The target is large ribosomal subunit protein uL29: MALLKSKQLKNLSVDELKNKLKELRLELFKERSAVEMRRIGKNTKRIRDLRKNIARILTVLREKGIHA

The starting design is a minibinder of 88 residues: MEVDEAVEIYKKVEKKIPELKEKYPISDEELREVFEFFVSFFPESYEKEDEYIIAINFVLAVLEEETGEDLDDIAIEAEDLVIEIINQ

Structure prediction before any mutation:
């Protein structure tokens, strides 16, 4: 997963941002589960990028004044 | 995630990354508000390391937006420090 740019995220609607957040949370869960099963190192580049993308989406939602 | 614990962890990270405190200060008031916003979207705790790392990255993303600067190098260092602090 490549890092998402703030500019691209600001063009998305609130519903699109919330859906993207759900997708990334699910991907993070799957990725951590796969790492645990394969017994490879935690905090892979993919996991790190997913965490950053989640944080960027939350920042855009906060700027839009959105609450859960 | 506990907001008080997240604040404590951020302050420890700030102490170990002087650039963060010097160039990208954030008031205690704003720091708490940012973490409270995070909790509103992640009310259930699944993975402690992930929650705190994502919360810290969220603060850094707020700072990136405010300054227009790229904090990716600081974020990598902070992530490693969060893991270290949690596992003490």
């Amino acid at each position: 997963m490549a890092l998402l740019k703030s500019k691209q995220l600001k063009n998305l609607s609130v519903d699109e941002l919330k859906n993207k957040l759900k997708e990334l949370r699910l991907e993070l869960f799957k990725e951590r589960s796969a790492v645990e099963m394969r017994r490879i190192g935690k905090n892979t580049k993919r996991i790190r990028d997913l965490r950053k993308n989640i944080a960027r989406i939350l920042t855009v939602l906060r700027e839009k004044g959105i609450h859960a | 995630m506990e907001v008080d614990e997240a604040v404590e962890i951020y302050k420890k990270v700030e102490k170990k990354i002087p650039e963060l405190k010097e160039k990208y200060p954030i008031s205690d008031e704003e720091l708490r508000e940012v973490f409270e916003f995070f909790v509103s979207f992640f009310p259930e705790s699944y993975e402690k390391e992930d929650e705190y790392i994502i919360a810290i990255n969220f603060v850094l993303a707020v700072l990136e937006e405010e300054t227009g600067e790229d904090l990716d190098d600081i974020a990598i260092e902070a992530e490693d420090l969060v893991i270290e602090i949690i596992n003490q």

The site on the target is mostly helical. It has a nonpolar patch, which includes L21, I54, L58 and L61, bordered by basic residues such as R25, R32, R48, R51, R56 and R62. The binder covers it with helices 3, 4 and 5 and the loop after helix 3. Every structure and effect on binding described here is computed, and none is measured. Each mutant is made from the running best, at first the starting design, and its swaps are carried forward only if it ranks higher.

E to F at position 79 probably impairs binding severely. In the starting design, E79 on helix 5 lies against the target's R48 and forms a salt bridge with its R51. The mutant cannot be placed reliably on the target, so its contacts are unknown, but phenylalanine has no charge to offer these arginines.

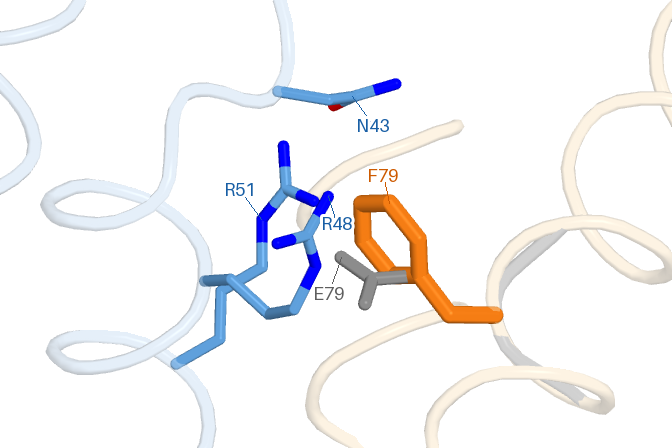
E to F at position 79, overlaid on the earlier pose, with the old side chain gray, the new one orange, and target residues N43, R48 and R51 blue. Only one of the repeated predictions is pictured each time, with dashes for its possible hydrogen bonds; only those that persist from model to model count as bonds in the text.

With E to R at position 79, the binder appears in the prediction to bind much less tightly. Again no dependable complex emerges. The swap would put a positive charge beside the target's R48 and R51, and the two losses at this position together suggest that the acid matters.

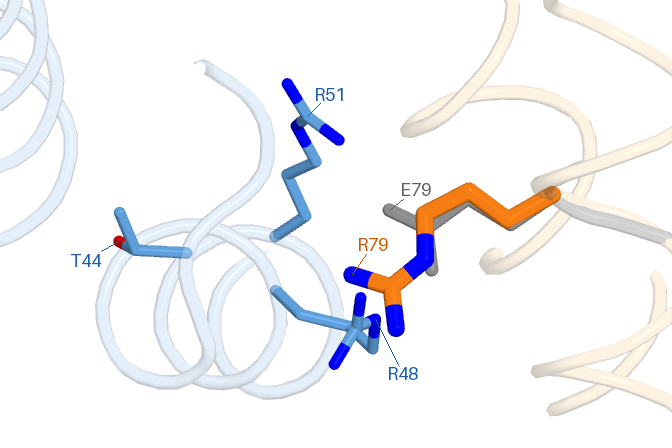
E to R at position 79, overlaid on the earlier pose, with target residues T44, R48 and R51.

As for E to W at both positions 30 and 64, this mutant is predicted to bind far more loosely. The binder's E30 pairs with the target's R62, and its E64 with the target's R56. Tryptophan can form neither salt bridge and adds considerable bulk. With two swaps and an uncertain structure, the loss cannot be assigned to either.

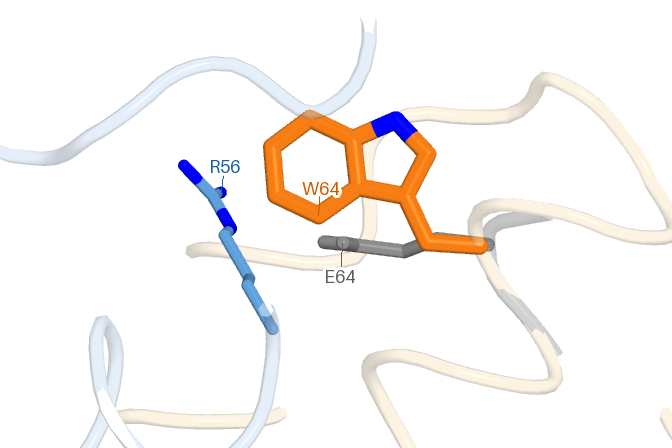
E to W at position 64, overlaid on the earlier pose, with target residue R56.

For I to V at position 76, affinity is estimated to be close to that of the running best. Both side chains only graze the target's R48, which may be why one carbon fewer matters little. The salt bridge from the binder's E64 to the target's R56 also disappears, so that pair seems dispensable here.

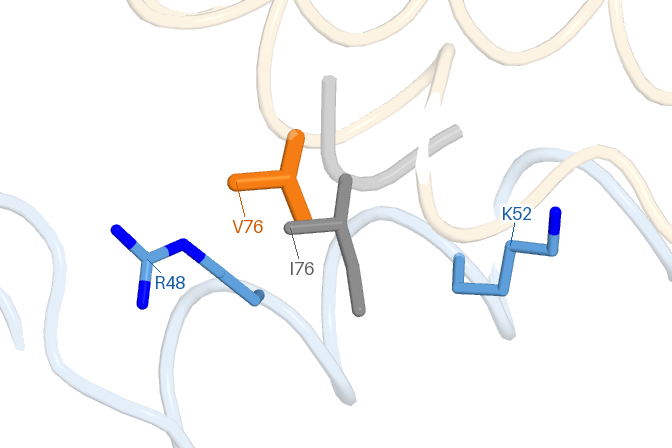
I to V at position 76, with target residues R48 and K52.

With E to R at both positions 33 and 65, the binder is expected to hold the target about as firmly. Position 33 gives up its salt bridge to the target's R62. Position 65 keeps its hydrogen bond to the target's S6 and exchanges charge partners: glutamate pairs with the target's K10 and sits near the like charge of its E63, while arginine does the reverse and also touches its T59. Gains and losses may cancel.

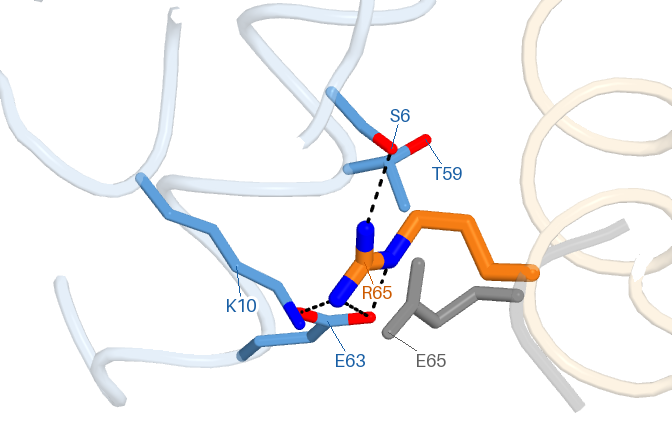
E to R at position 65, with target residues S6, K10, T59 and E63.

F to R at position 41, together with D to H at position 50, is predicted to impair binding. The binder's F41 nestles among the target's L58, L61, I66, H67 and A68, and its D50 pairs with the target's R32 and R51. The mutant's placement is uncertain. Putting a charge on a largely nonpolar surface could be costly, as could removing an acid from between two arginines.

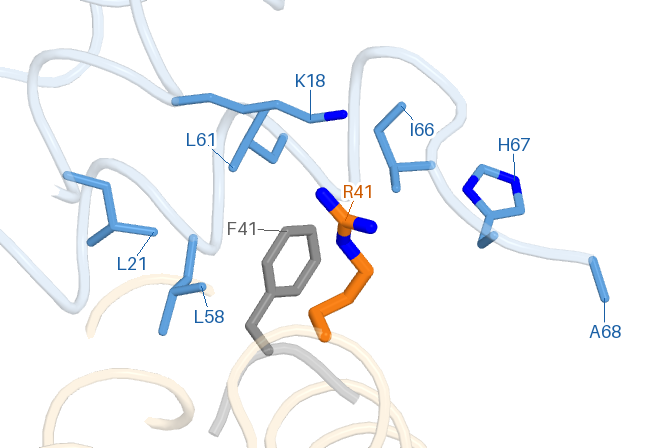
F to R at position 41, with target residues including L21, L58, L61 and I66.

With E to I at position 33, the modelled binder appears to bind much less tightly. Isoleucine cannot make the salt bridge to the target's R62, and no trustworthy structure shows what it does instead. Yet the double mutant with arginine here loses the same bridge at no net cost. Either its second swap compensates or isoleucine brings a problem of its own, and the contacts do not say which.

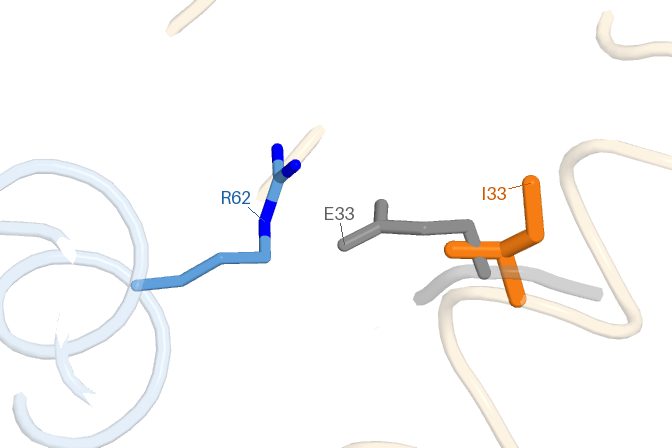
E to I at position 33, with target residue R62.

Taking V to S at position 62 with E to L at position 64, the prediction is far looser binding. The binder's V62 only brushes the target's T59 and R62, while its E64 pairs with the target's R56. The mutant has no reliable placement. Since the E64 bridge is lost harmlessly in the position 76 mutant, its absence alone is an unlikely explanation.

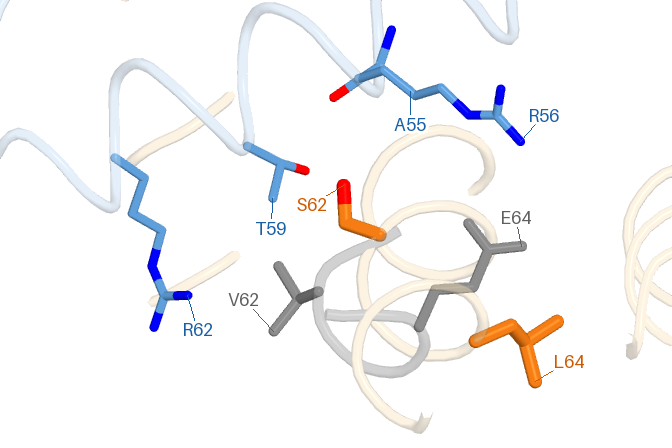
V to S at position 62 and E to L at position 64, overlaid on the earlier pose, with target residues A55, R56, T59 and R62.

The mutant with F to W at position 42 has an estimated affinity near that of the running best. In the loop after helix 3, phenylalanine rests against the target's R25, I54 and L58. Tryptophan keeps the first two contacts, so a larger ring seems to be tolerated without helping. The starting design remains the running best.

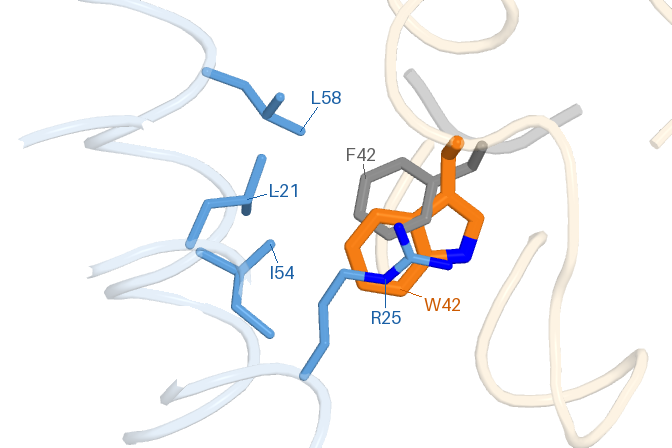
F to W at position 42, with target residues L21, R25, I54 and L58.

With F to H at position 58, the binder is predicted to hold the target much more firmly. On helix 4, either ring lies against the target's L58, T59 and R62, but histidine also forms a hydrogen bond to that threonine. The likely lesson is that a polar ring can satisfy a polar neighbour while preserving the packing. Elsewhere, the binder's I54 and A61 gain contacts with the target's A55 and T59 respectively, and its E44 gains a backbone hydrogen bond to the target's R25. This mutant becomes the running best.

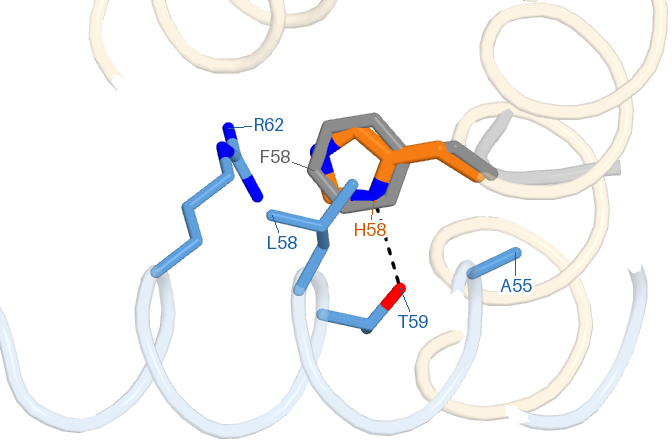
F to H at position 58, with target residues A55, L58, T59 and R62.

I to Y at position 53 probably weakens binding a great deal. Both residues lean on the target's R51, so the direct contact does not explain the result. Although a salt bridge appears elsewhere, the binder's F42, D50 and H58 lose packing against the target's I54, L28 and R62 respectively. The larger ring may be shifting the whole interface.

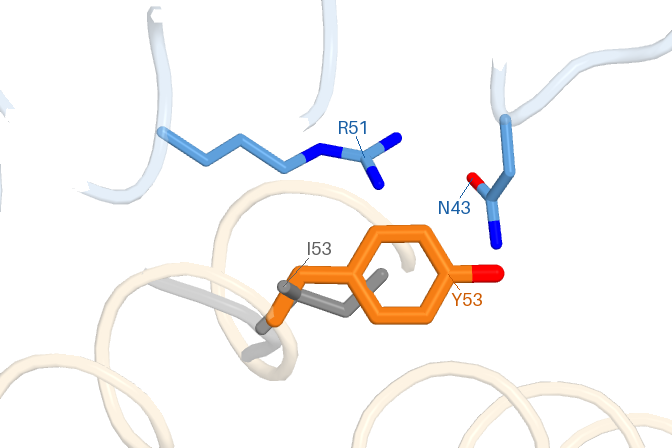
I to Y at position 53, with target residues N43 and R51.

With E to D at position 65 and A to M at position 75, the binder appears in the prediction to bind about as tightly. The shorter aspartate still pairs with the target's K10 but loses the hydrogen bond to its S6 and the packing against its E63. Methionine reaches the target's K52 and R56, where alanine scarcely meets the lysine. The two effects may offset each other, and the pair is not kept.

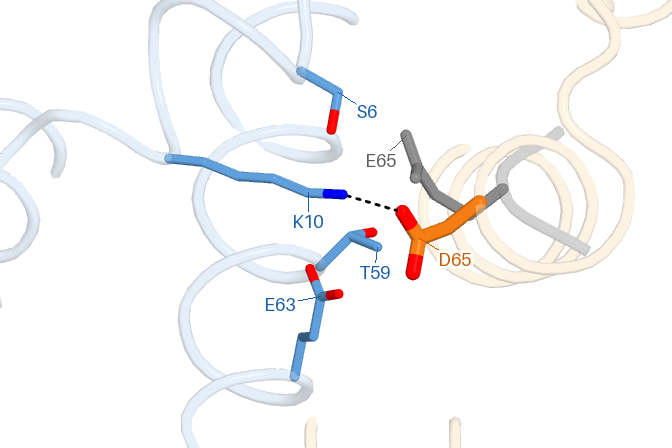
E to D at position 65, with target residues S6, K10, T59 and E63.

As for F to T at position 38, the mutant is computed to bind much like the running best. Phenylalanine sits against the target's L58, which threonine hardly reaches. The binder's F37, F41 and H58 lie around the same leucine and may make this ring redundant.

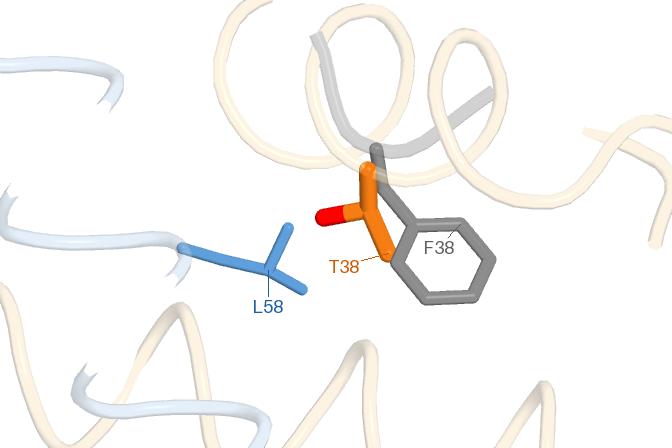
F to T at position 38, with target residue L58.

For V to A at position 62, affinity is estimated to be lower than that of the running best. Valine lightly touches the target's T59 and R62, and alanine only the threonine. Such faint contacts explain little. Both mutants that shrink this residue fare worse, so valine may help support the binder's own structure.

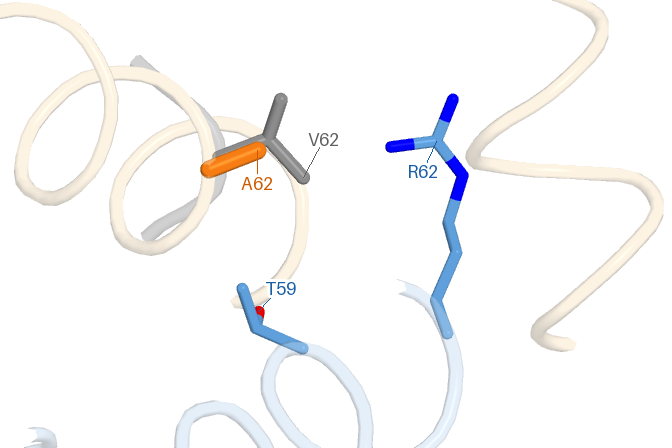
V to A at position 62, with target residues T59 and R62.

With F to M at position 37 and E to D at position 65, the binder is expected to hold the target far less firmly. Methionine keeps the ring's contacts with the target's L61 and R62 but loses its L58. Aspartate this time retains the hydrogen bond to the target's S6 and loses the bridge to its K10. Suspicion falls on position 37, because aspartate at 65 is tolerated alongside methionine at 75, but neither swap is tested alone.

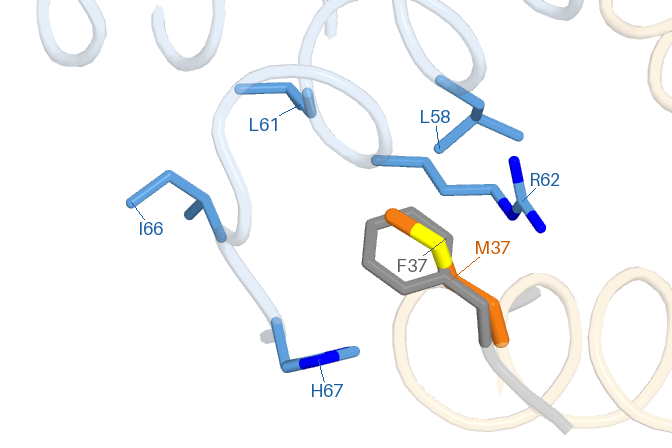
F to M at position 37, with target residues L58, L61, R62, I66 and H67.

D to Q at position 50, combined with H to F at position 58, is predicted to impair binding greatly. Glutamine exchanges salt bridges with the target's R32 and R51 for packing against the first and a hydrogen bond to the second. Phenylalanine removes the hydrogen bond to the target's T59. That reversal undoes a large gain and could account for the loss, leaving the cost of glutamine unknown.

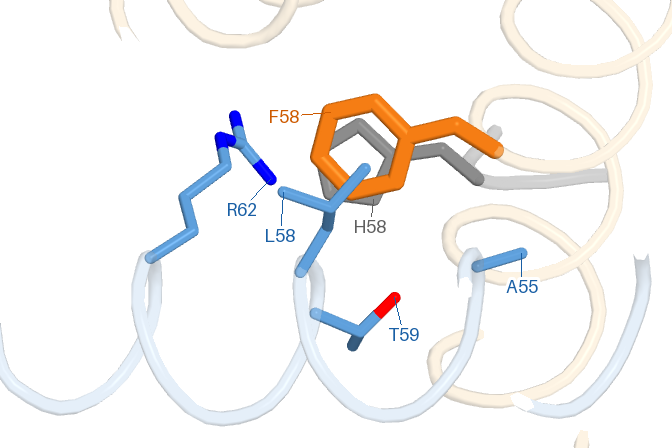
H to F at position 58, with target residues A55, L58, T59 and R62.

With D to Y at both positions 50 and 80, the modelled binder appears to bind much less tightly. Tyrosine at 50 lies against the target's L28 and R32, but the salt bridges to its R32 and R51 are gone. At 80, aspartate bonds with the target's N43 and R48, whereas tyrosine finds no lasting partner. Removing two acids from such a basic surface is a plausible cause, though their shares cannot be separated.

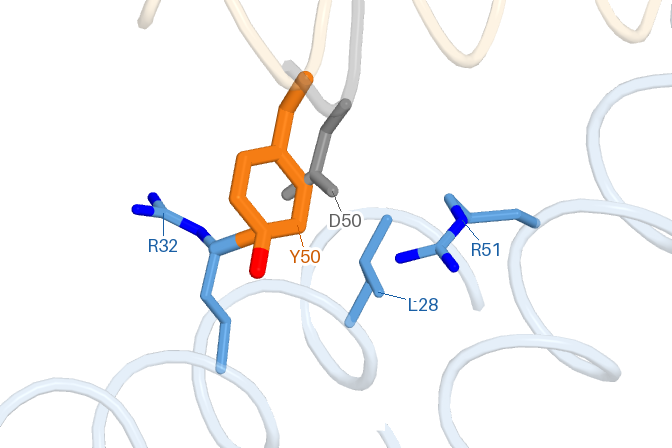
D to Y at position 50, with target residues L28, R32 and R51.

Taking F to E at position 42 with A to M at position 75, the prediction is tighter binding. Phenylalanine touches the target's L21, R25, I54 and L58. Glutamate stays against L58 and forms a salt bridge with R25, an arginine that the binder's F41 and P43 now engage too. Methionine again extends to the target's K52 and R56, whose long side chains offer nonpolar surface. Neither swap is tested alone, so the credit goes to the pair, and both are carried into the running best.

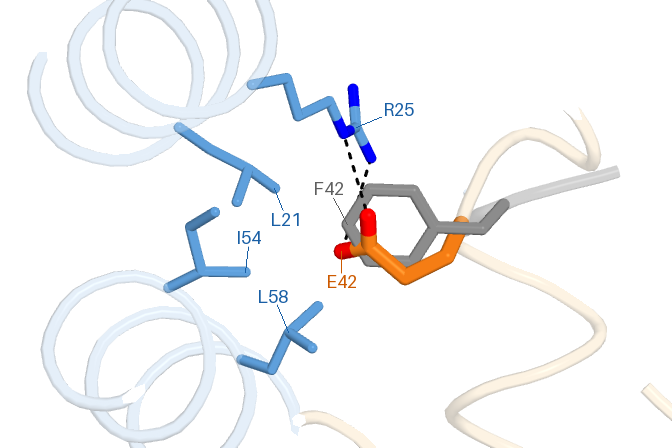
F to E at position 42, with target residues L21, R25, I54 and L58.

The mutant with V to N at position 34 has an estimated affinity below that of the running best. Asparagine forms a hydrogen bond to the target's R62, which valine only skims. However, the binder's E33 loses its bridge to that arginine, its F37 leaves the target's L61, and its F41 loses a backbone hydrogen bond to the target's R25. The new bond seems to be worth less than the contacts lost around it.

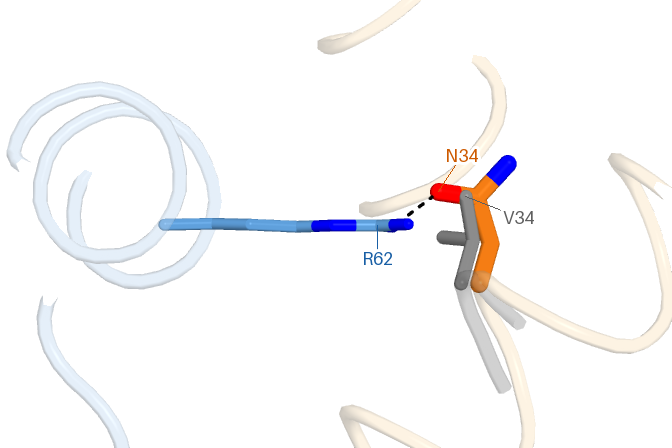
V to N at position 34, with target residue R62.

The best design overall carries F to E at position 42, F to H at position 58 and A to M at position 75. It is predicted to bind far better than the start, and its interface is modelled with confidence.

Its sequence is: MEVDEAVEIYKKVEKKIPELKEKYPISDEELREVFEFFVSFEPESYEKEDEYIIAINHVLAVLEEETGEDLDDIMIEAEDLVIEIINQ

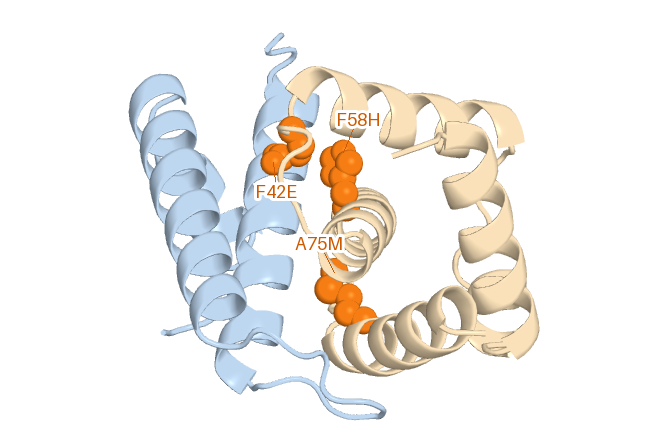
The whole final complex, with the target pale blue, the binder pale orange, and the side chains that differ from the start as orange spheres.

Against this target, the predictions favor a nonpolar centre surrounded by acids. The binder's F37 and F41 cover the target's L58 and L61, while its I53 and I54 lie along the target's R51. The clearest single preference is for histidine at binder position 58, which packs like phenylalanine and adds a hydrogen bond to the target's T59. Around the centre, the binder's E79 faces the target's R48 and R51, and its E33, D50 and D80 also meet arginines, although the evidence for these three is less direct. Glutamate at 42, facing the target's R25, is favored in combination with methionine at 75, against the target's K52 and R56.

Binder positions 38 and 76 tolerate the smaller side chains tried there. The predictions argue against replacing the acid at 79, removing pairs of acids in favor of bulky rings, placing isoleucine at 33 or tyrosine at 53, shrinking the valine at 62, and adding a polar contact at 34 at the expense of its neighbours.